The nanobody covered a largely nonpolar surface, edged with acidic side chains, on the NIF system FeS cluster assembly NifU N-terminal domain-containing protein from Candidatus Magasanikbacteria. This surface comprised the target's amino terminus and first helix, together with the end of a later helix and the loop following it. All structures and outcomes described here were predicted by computation, and none was measured.

Target sequence: MDEIYREYILDLYRNPLNKKTLADFDVQHREYNPHCGDDIEVFIKFDEDGRVADIGHQGTGCAISQAAVSLIMEYVKGKAKEEILVISDSTMIELLGIPISPMRMKCATLGLQAIRKGIEHGLNEFNESKRI

Starting nanobody sequence: EVQLVESGGGLVQPGGSLRLSCAASGSLSNIVGKAWYRQAPGKGRELVAGIVKDRYIFYADSVKGRFTISRDNAKNTLYLQMNSLRPEDTAVYYCAFDKFNPRDNTFKDYWGQGTLVTVSS

Co-folded model of the target and the binder:
Amino acid sequence: MDEIYREYILDLYRNPLNKKTLADFDVQHREYNPHCGDDIEVFIKFDEDGRVADIGHQGTGCAISQAAVSLIMEYVKGKAKEEILVISDSTMIELLGIPISPMRMKCATLGLQAIRKGIEHGLNEFNESKRI
Amino acid sequence: EVQLVESGGGLVQPGGSLRLSCAASGSLSNIVGKAWYRQAPGKGRELVAGIVKDRYIFYADSVKGRFTISRDNAKNTLYLQMNSLRPEDTAVYYCAFDKFNPRDNTFKDYWGQGTLVTVSS
């Protein structure tokens, strides 16, 4: 059955979802994995209710990392920051819904990590700007 | 457990059509992959067509435009419509389902017994 999963990953890699930058964004964050050469940058725009209004990614990486970031970005559309921050690596693996070797687990979760850290970084900057 | 039973194979002339069916029974939760494979005499088993997560459909290059995979989840049945059949399509055709276990993130595949398709004058 591995053949159909390979084709699934390659289809998402060749036809990525939300692979774009945003001209107007609240979050811009980049994660880089020097061991694999994976490089994912995320852009997020929130609406007035703190929910994802628009989202995009760019960069390069293995087919699994690029497919995974496409899927997680569809999943987080319309979600609040708080909902996104509690998304687990197990949820990412469930969204992929295919066999992921232990060696590829870092690739599979890099996009989710970029999204969570981007939101956390923005929250930290907000809190620090309020310190006087 | 998942059990798969193929039907619809037989003898057909070149240019003809057949529709294969795969009836699934047992514990059918979390089926993430459904596929048709074939094995010609003296050759390895090869992917013919597949569906991932009931959404992504894939075909081998040798069958694109001639074969159509589909499913009826209410009947737990997978189909392969085979049109414009050629002698090189002669093979035993196998249905396969892949079940995801979310508790430990493992997969287990299940296979039918196969149904013979012979394309000959």

Residues were numbered sequentially along each chain, without an antibody scheme. Initially, the binder's CDR2 lay along the target's first helix, while CDR3 reached target Met1, Tyr5 and the stretch from Ile93 to Pro99. Each variant was built on, and compared with, the best design so far, called the baseline.

There was reason to expect that V52I made binding neither stronger nor weaker. In CDR2, isoleucine touched target Ile4, Tyr5 and Tyr8 just as valine had, suggesting that the extra methyl group fitted but added little. The starting design remained the baseline.

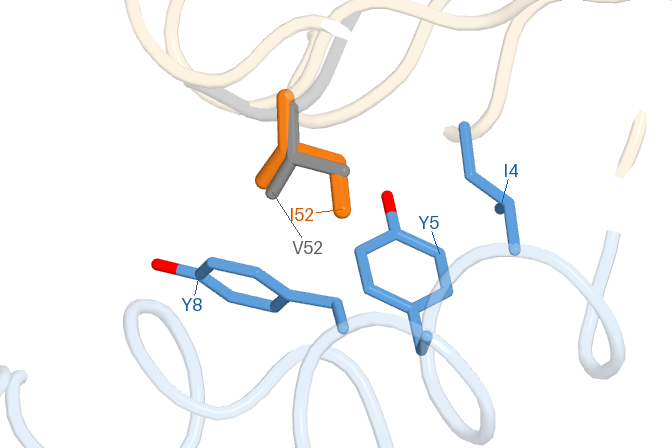
V52I is shown by target Ile4, Tyr5 and Tyr8 (blue), with the old side chain (gray) overlaid on the pose of the new one (orange). In every panel, a dashed line is a polar contact in that particular model; the discussion ignores those that don't recur across predictions.

Mutant F58K/F107V showed enhanced predicted binding and became the baseline. In CDR2, Phe58 had rested against target Glu7, Tyr8 and Asp11, whereas lysine met Ile4 and formed a salt bridge with Glu7. In CDR3, Phe107 had covered target Gly97, Ile98 and Pro99, of which valine retained only Pro99. The pose shifted, and binder Tyr56 gained a hydrogen bond to target Glu7. A positive charge plausibly suited this acidic helix face, although the pair did not separate the effects of its two mutations.

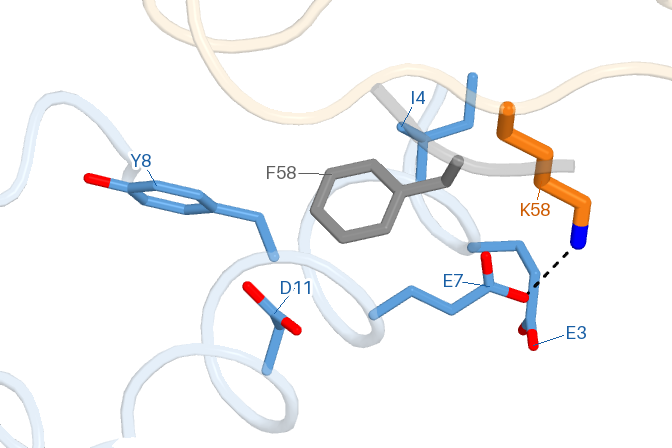
F58K is shown with target Glu3, Ile4, Glu7, Tyr8 and Asp11.

In simulations of the complex, V32E/Y56P was predicted to bind far less favorably than the baseline. Val32 in CDR1 had contacted target Tyr5 and Gly97, and Tyr56 in CDR2 had spanned target Ile4, Glu7, Tyr8 and Asp11. The variant could not be placed reliably, so its contacts were unknown. Adding an acid near an acidic target, replacing an aromatic ring with backbone-constraining proline, or both could have been responsible.

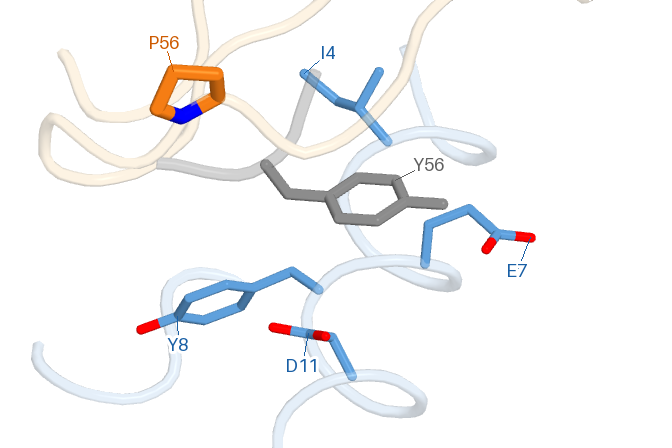
Y56P is shown with target Ile4, Glu7, Tyr8 and Asp11.

Modelled binding under K53F was impaired. Lys53 in CDR2 had touched target Tyr8 and Gly97, and phenylalanine added Tyr5 and Leu96. However, binder Val32 lost target Tyr5, and binder Phe100 lost target Gly97 and Ile98, suggesting that the ring gained its contacts at the expense of others.

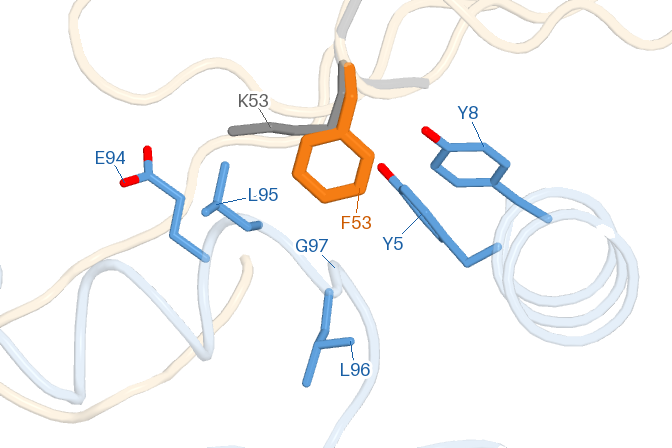
K53F is shown by target Tyr5, Tyr8 and Glu94 through Gly97, with the old binder overlaid on the new pose.

Predicted affinity for the F100W variant went down. Phe100 in CDR3 had lain against target Ile93, Gly97, Ile98 and Pro99. Tryptophan exchanged nonpolar Ile98 for charged Glu94, and binder Asn105 lost target Pro99. The larger ring probably fitted this patch less well.

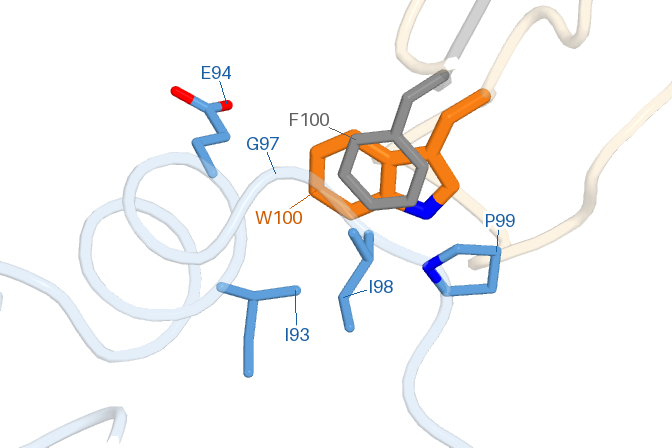
F100W is shown with target Ile93, Glu94, Gly97, Ile98 and Pro99.

There was reason to expect that Y56W/F100W made binding weaker. Binder Trp56 kept the tyrosine's neighbors but hydrogen-bonded to target Asp11 instead of Glu7, while binder Trp100 retained only target Ile93 and Pro99. Because F100W had been unfavorable alone, the effect of Y56W remained uncertain.

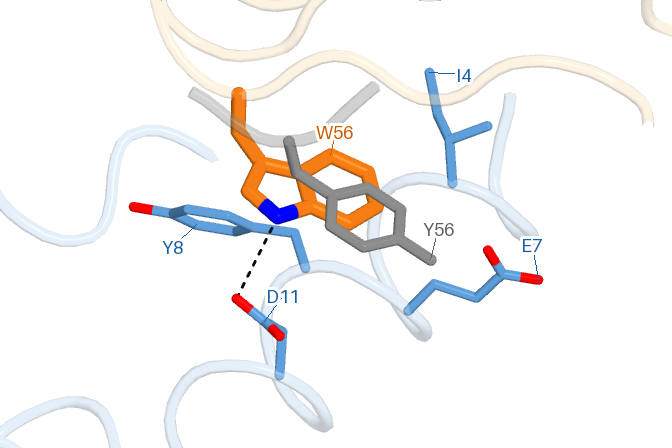
Y56W is shown with target Ile4, Glu7, Tyr8 and Asp11.

Mutant P102A showed preserved binding in the prediction. Both residues touched target Glu94 from CDR3, so the proline ring appeared dispensable. The mutation was not carried forward.

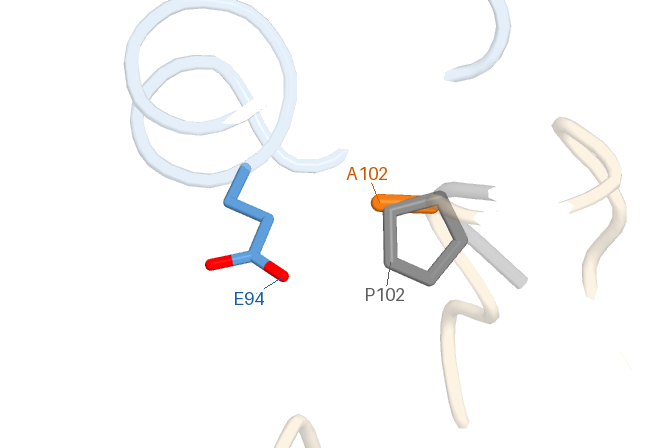
P102A is shown with target Glu94.

In simulations, the D98E variant was predicted to bind less favorably than the baseline. Either acid at this CDR3 position contacted target Met1 and Tyr5 and hydrogen-bonded to Tyr5, so the contacts did not explain the decline.

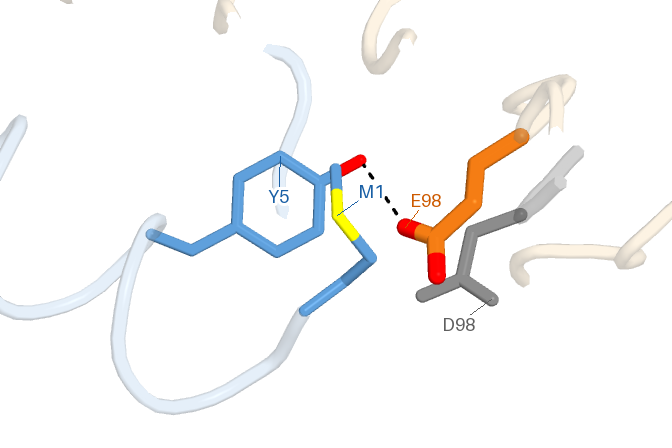
D98E is shown with target Met1 and Tyr5.

Computed binding under I51L/Y56F was preserved, and the baseline was unchanged. Within CDR2, residue 51 only grazed target Met1 before and after. Binder Phe56 kept the tyrosine's packing but lacked its hydrogen bond to target Glu7, suggesting that the ring mattered more than the hydroxyl.

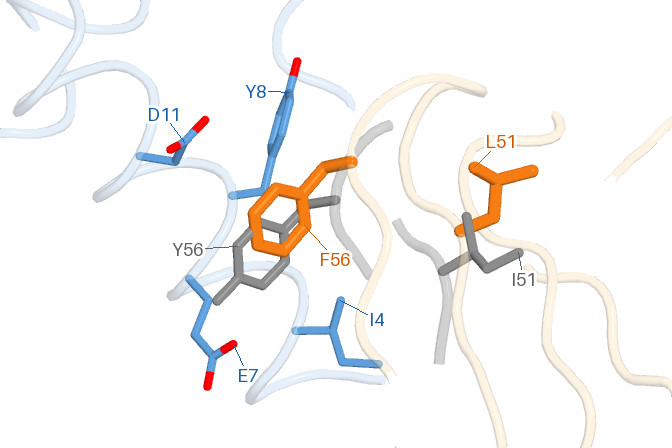
I51L/Y56F is shown with target Ile4, Glu7, Tyr8 and Asp11.

Predicted affinity for the V107W variant fell. Valine had touched only target Pro99, and tryptophan also reached Tyr5 and Ile98, but binder Asn105 lost target Pro99 and Ile100. The indole may have been too bulky for the surrounding CDR3 loop to stay seated.

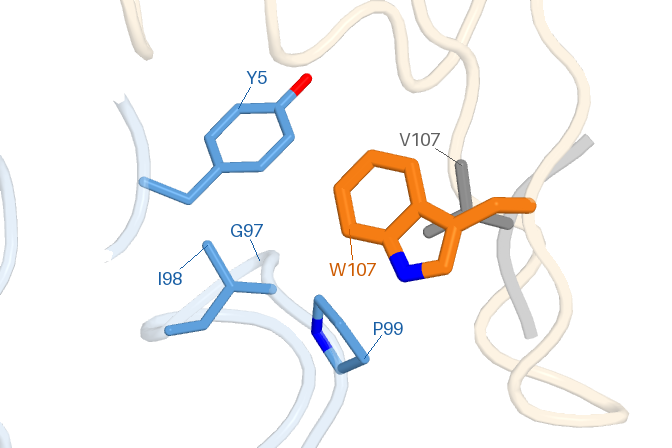
V107W is shown with target Tyr5, Gly97, Ile98 and Pro99.

G50E was expected to make binding weaker. Gly50 in CDR2 had scarcely reached target Ile4, whereas glutamate pressed against it, a probably poor setting for a charge. Although binder Lys53 and Arg55 gained hydrogen bonds to the target backbone, binder Ala35 and Leu47 lost target Met1 and Ile4, respectively, and framework Tyr37 lost its hydrogen bond to the Met1 backbone.

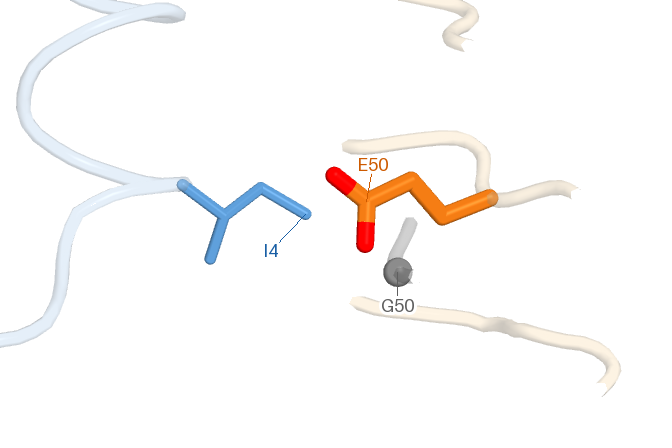
G50E is shown with target Ile4.

Mutant A35V showed enhanced predicted binding and joined F58K/F107V in the baseline. Ala35 in CDR1 had touched target Met1, but valine made no consistent target contact. The backbone of binder Gly33 gained a hydrogen bond to target Tyr5, while binder Tyr37 lost its bond to target Met1. The benefit may have been indirect, through the shape of CDR1, but these mixed changes did not establish a cause.

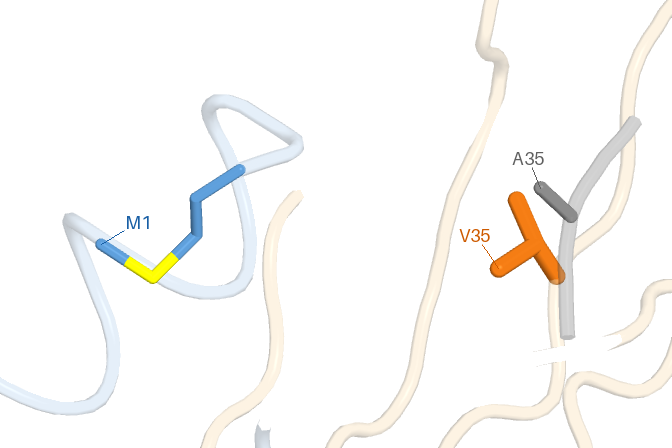
A35V is shown with target Met1.

In simulations, D98R was predicted to bind more favorably than the baseline, and the mutation was retained. By this stage, binder Asp98 lay close to the like-charged target Asp2. Arginine formed a salt bridge with Asp2 and contacted target Met1 and Tyr5, though without the former hydrogen bond to Tyr5. Binder Tyr37 also regained its bond to the target Met1 backbone. Turning repulsion into attraction was the likely benefit, one that D98E could not have offered.

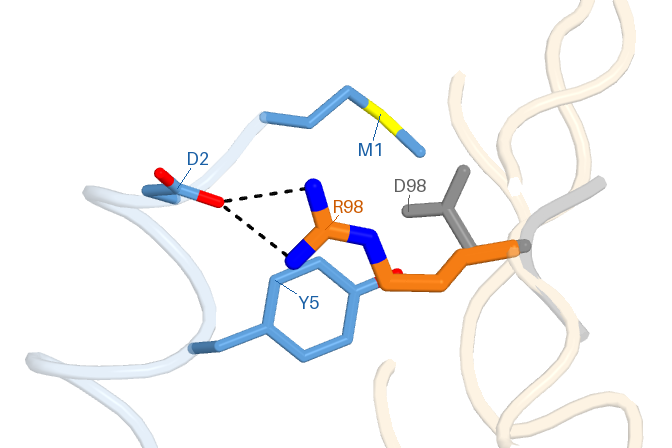
D98R is shown with target Met1, Asp2 and Tyr5.

Modelled binding under Y56H/F100W was severely impaired. The smaller, more polar His56 lost target Ile4 and Glu7, keeping Tyr8 and Asp11. Binder Trp100 touched target Ile93 and Glu94 but gave up Gly97, Ile98 and Pro99. Packing thus thinned on both parts of the site, and either mutation could have contributed.

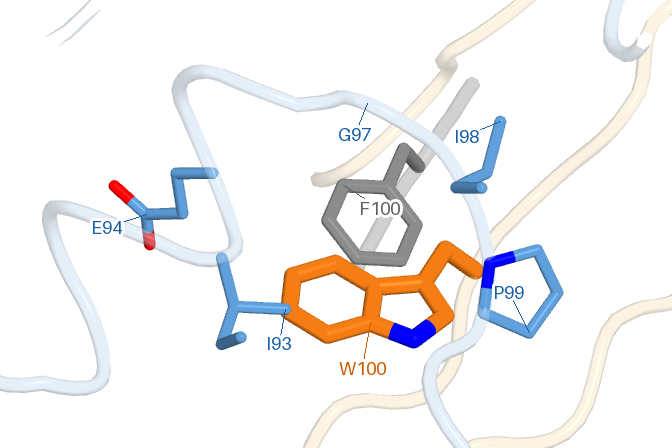
F100W is shown with target Ile93, Glu94, Gly97, Ile98 and Pro99.

Predicted affinity for K53F, retested on the current baseline, dropped sharply. Lysine had contacted target Tyr8 and hydrogen-bonded to the Glu94 backbone. Phenylalanine kept Tyr8 and added target Leu96 and Gly97, but could not supply that bond. Both tests suggested that a flexible, positively charged side chain suited this position better than a rigid ring.

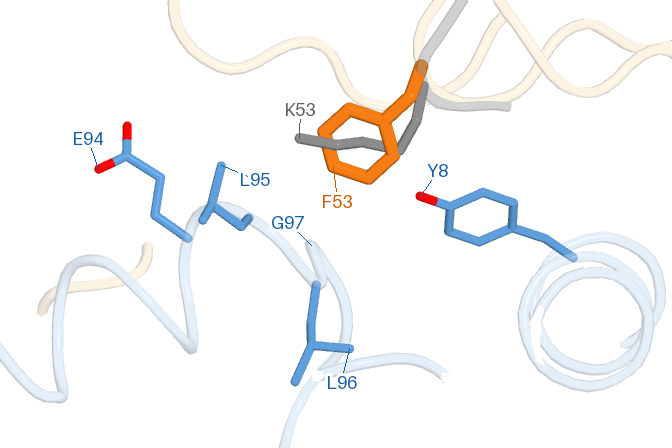
K53F is shown with target Tyr8, Glu94, Leu95, Leu96 and Gly97.

There was reason to expect that V107F made binding stronger, and this reversion entered the baseline. Where valine had met only target Pro99, phenylalanine also covered Ile93, Gly97 and Ile98, and binder Asn30 gained a hydrogen bond to target Glu94. A phenyl ring apparently filled the patch without tryptophan's excess bulk. This also hinted that F58K had driven the earlier paired gain, although the background had since changed.

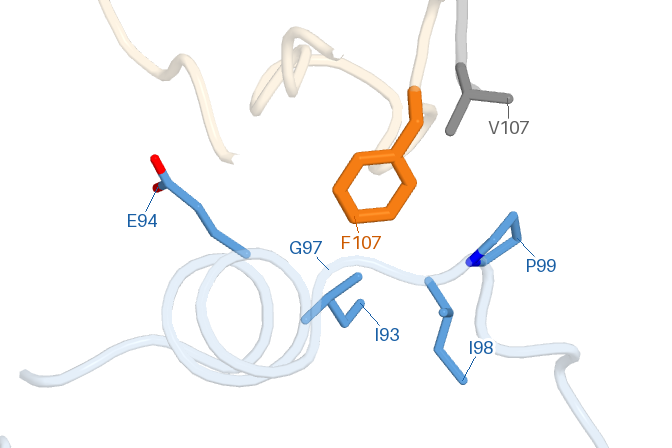
V107F is shown with target Ile93, Glu94, Gly97, Ile98 and Pro99.

Mutant V52Y showed greatly diminished predicted binding. Tyrosine kept target Tyr5 and Tyr8 and hydrogen-bonded to the backbone of Leu95, Leu96 and Gly97, but lost Ile4. Binder Lys53 also lost target Tyr8 and Leu95, and binder Tyr56 lost target Ile4. A site that accepted valine or isoleucine seemed too tight for the ring.

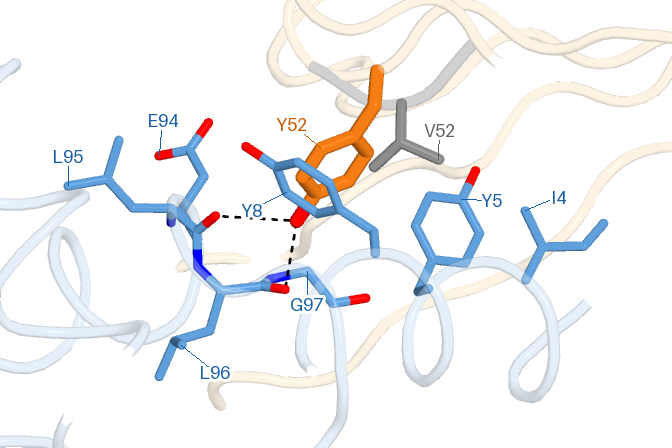
V52Y is shown with target Ile4, Tyr5, Tyr8 and Glu94 through Gly97.

The best design overall carried A35V/F58K/D98R, with the original Phe107 restored. It was predicted to bind far better than the starting design, and its interface was modelled with confidence.

Final nanobody sequence: EVQLVESGGGLVQPGGSLRLSCAASGSLSNIVGKVWYRQAPGKGRELVAGIVKDRYIKYADSVKGRFTISRDNAKNTLYLQMNSLRPEDTAVYYCAFRKFNPRDNTFKDYWGQGTLVTVSS

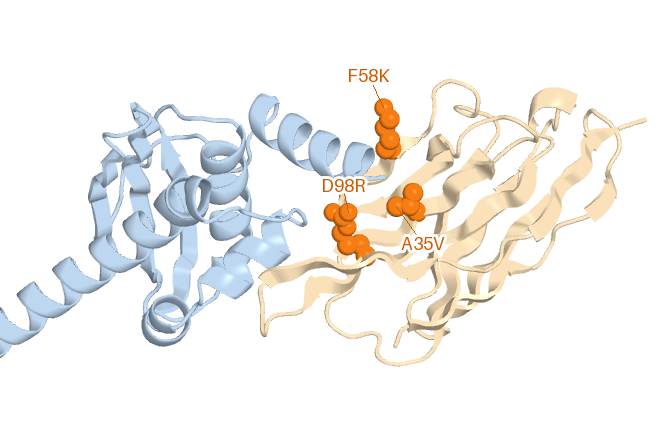
The final complex is shown with the target in pale blue, the binder in pale orange and the A35V/F58K/D98R side chains as orange spheres.

Overall, the predictions favored closely fitted nonpolar side chains bordered by positive charges. Along the target's first helix, they favored a small aliphatic residue at binder position 52 against Ile4, Tyr5 and Tyr8, and tyrosine or probably phenylalanine at binder position 56. Binder Lys58 and Arg98 paired with target Glu7 and Asp2, respectively, while binder Lys53 spanned target Tyr8 and Leu95. Valine was preferred at binder position 35, where it ultimately touched target Ile4, and framework Tyr37 held target Met1. On the later helix and loop, phenylalanine was preferred at binder positions 100 and 107, which together covered target Ser90, Ile93, Glu94 and Gly97 through Pro99. The predictions disfavored acids at binder positions 50 and 98, tyrosine at 52, phenylalanine at 53, tryptophan at 100 or 107, and the V32E/Y56P pair. Bulkier side chains that won new contacts while displacing existing ones were repeatedly predicted to weaken binding.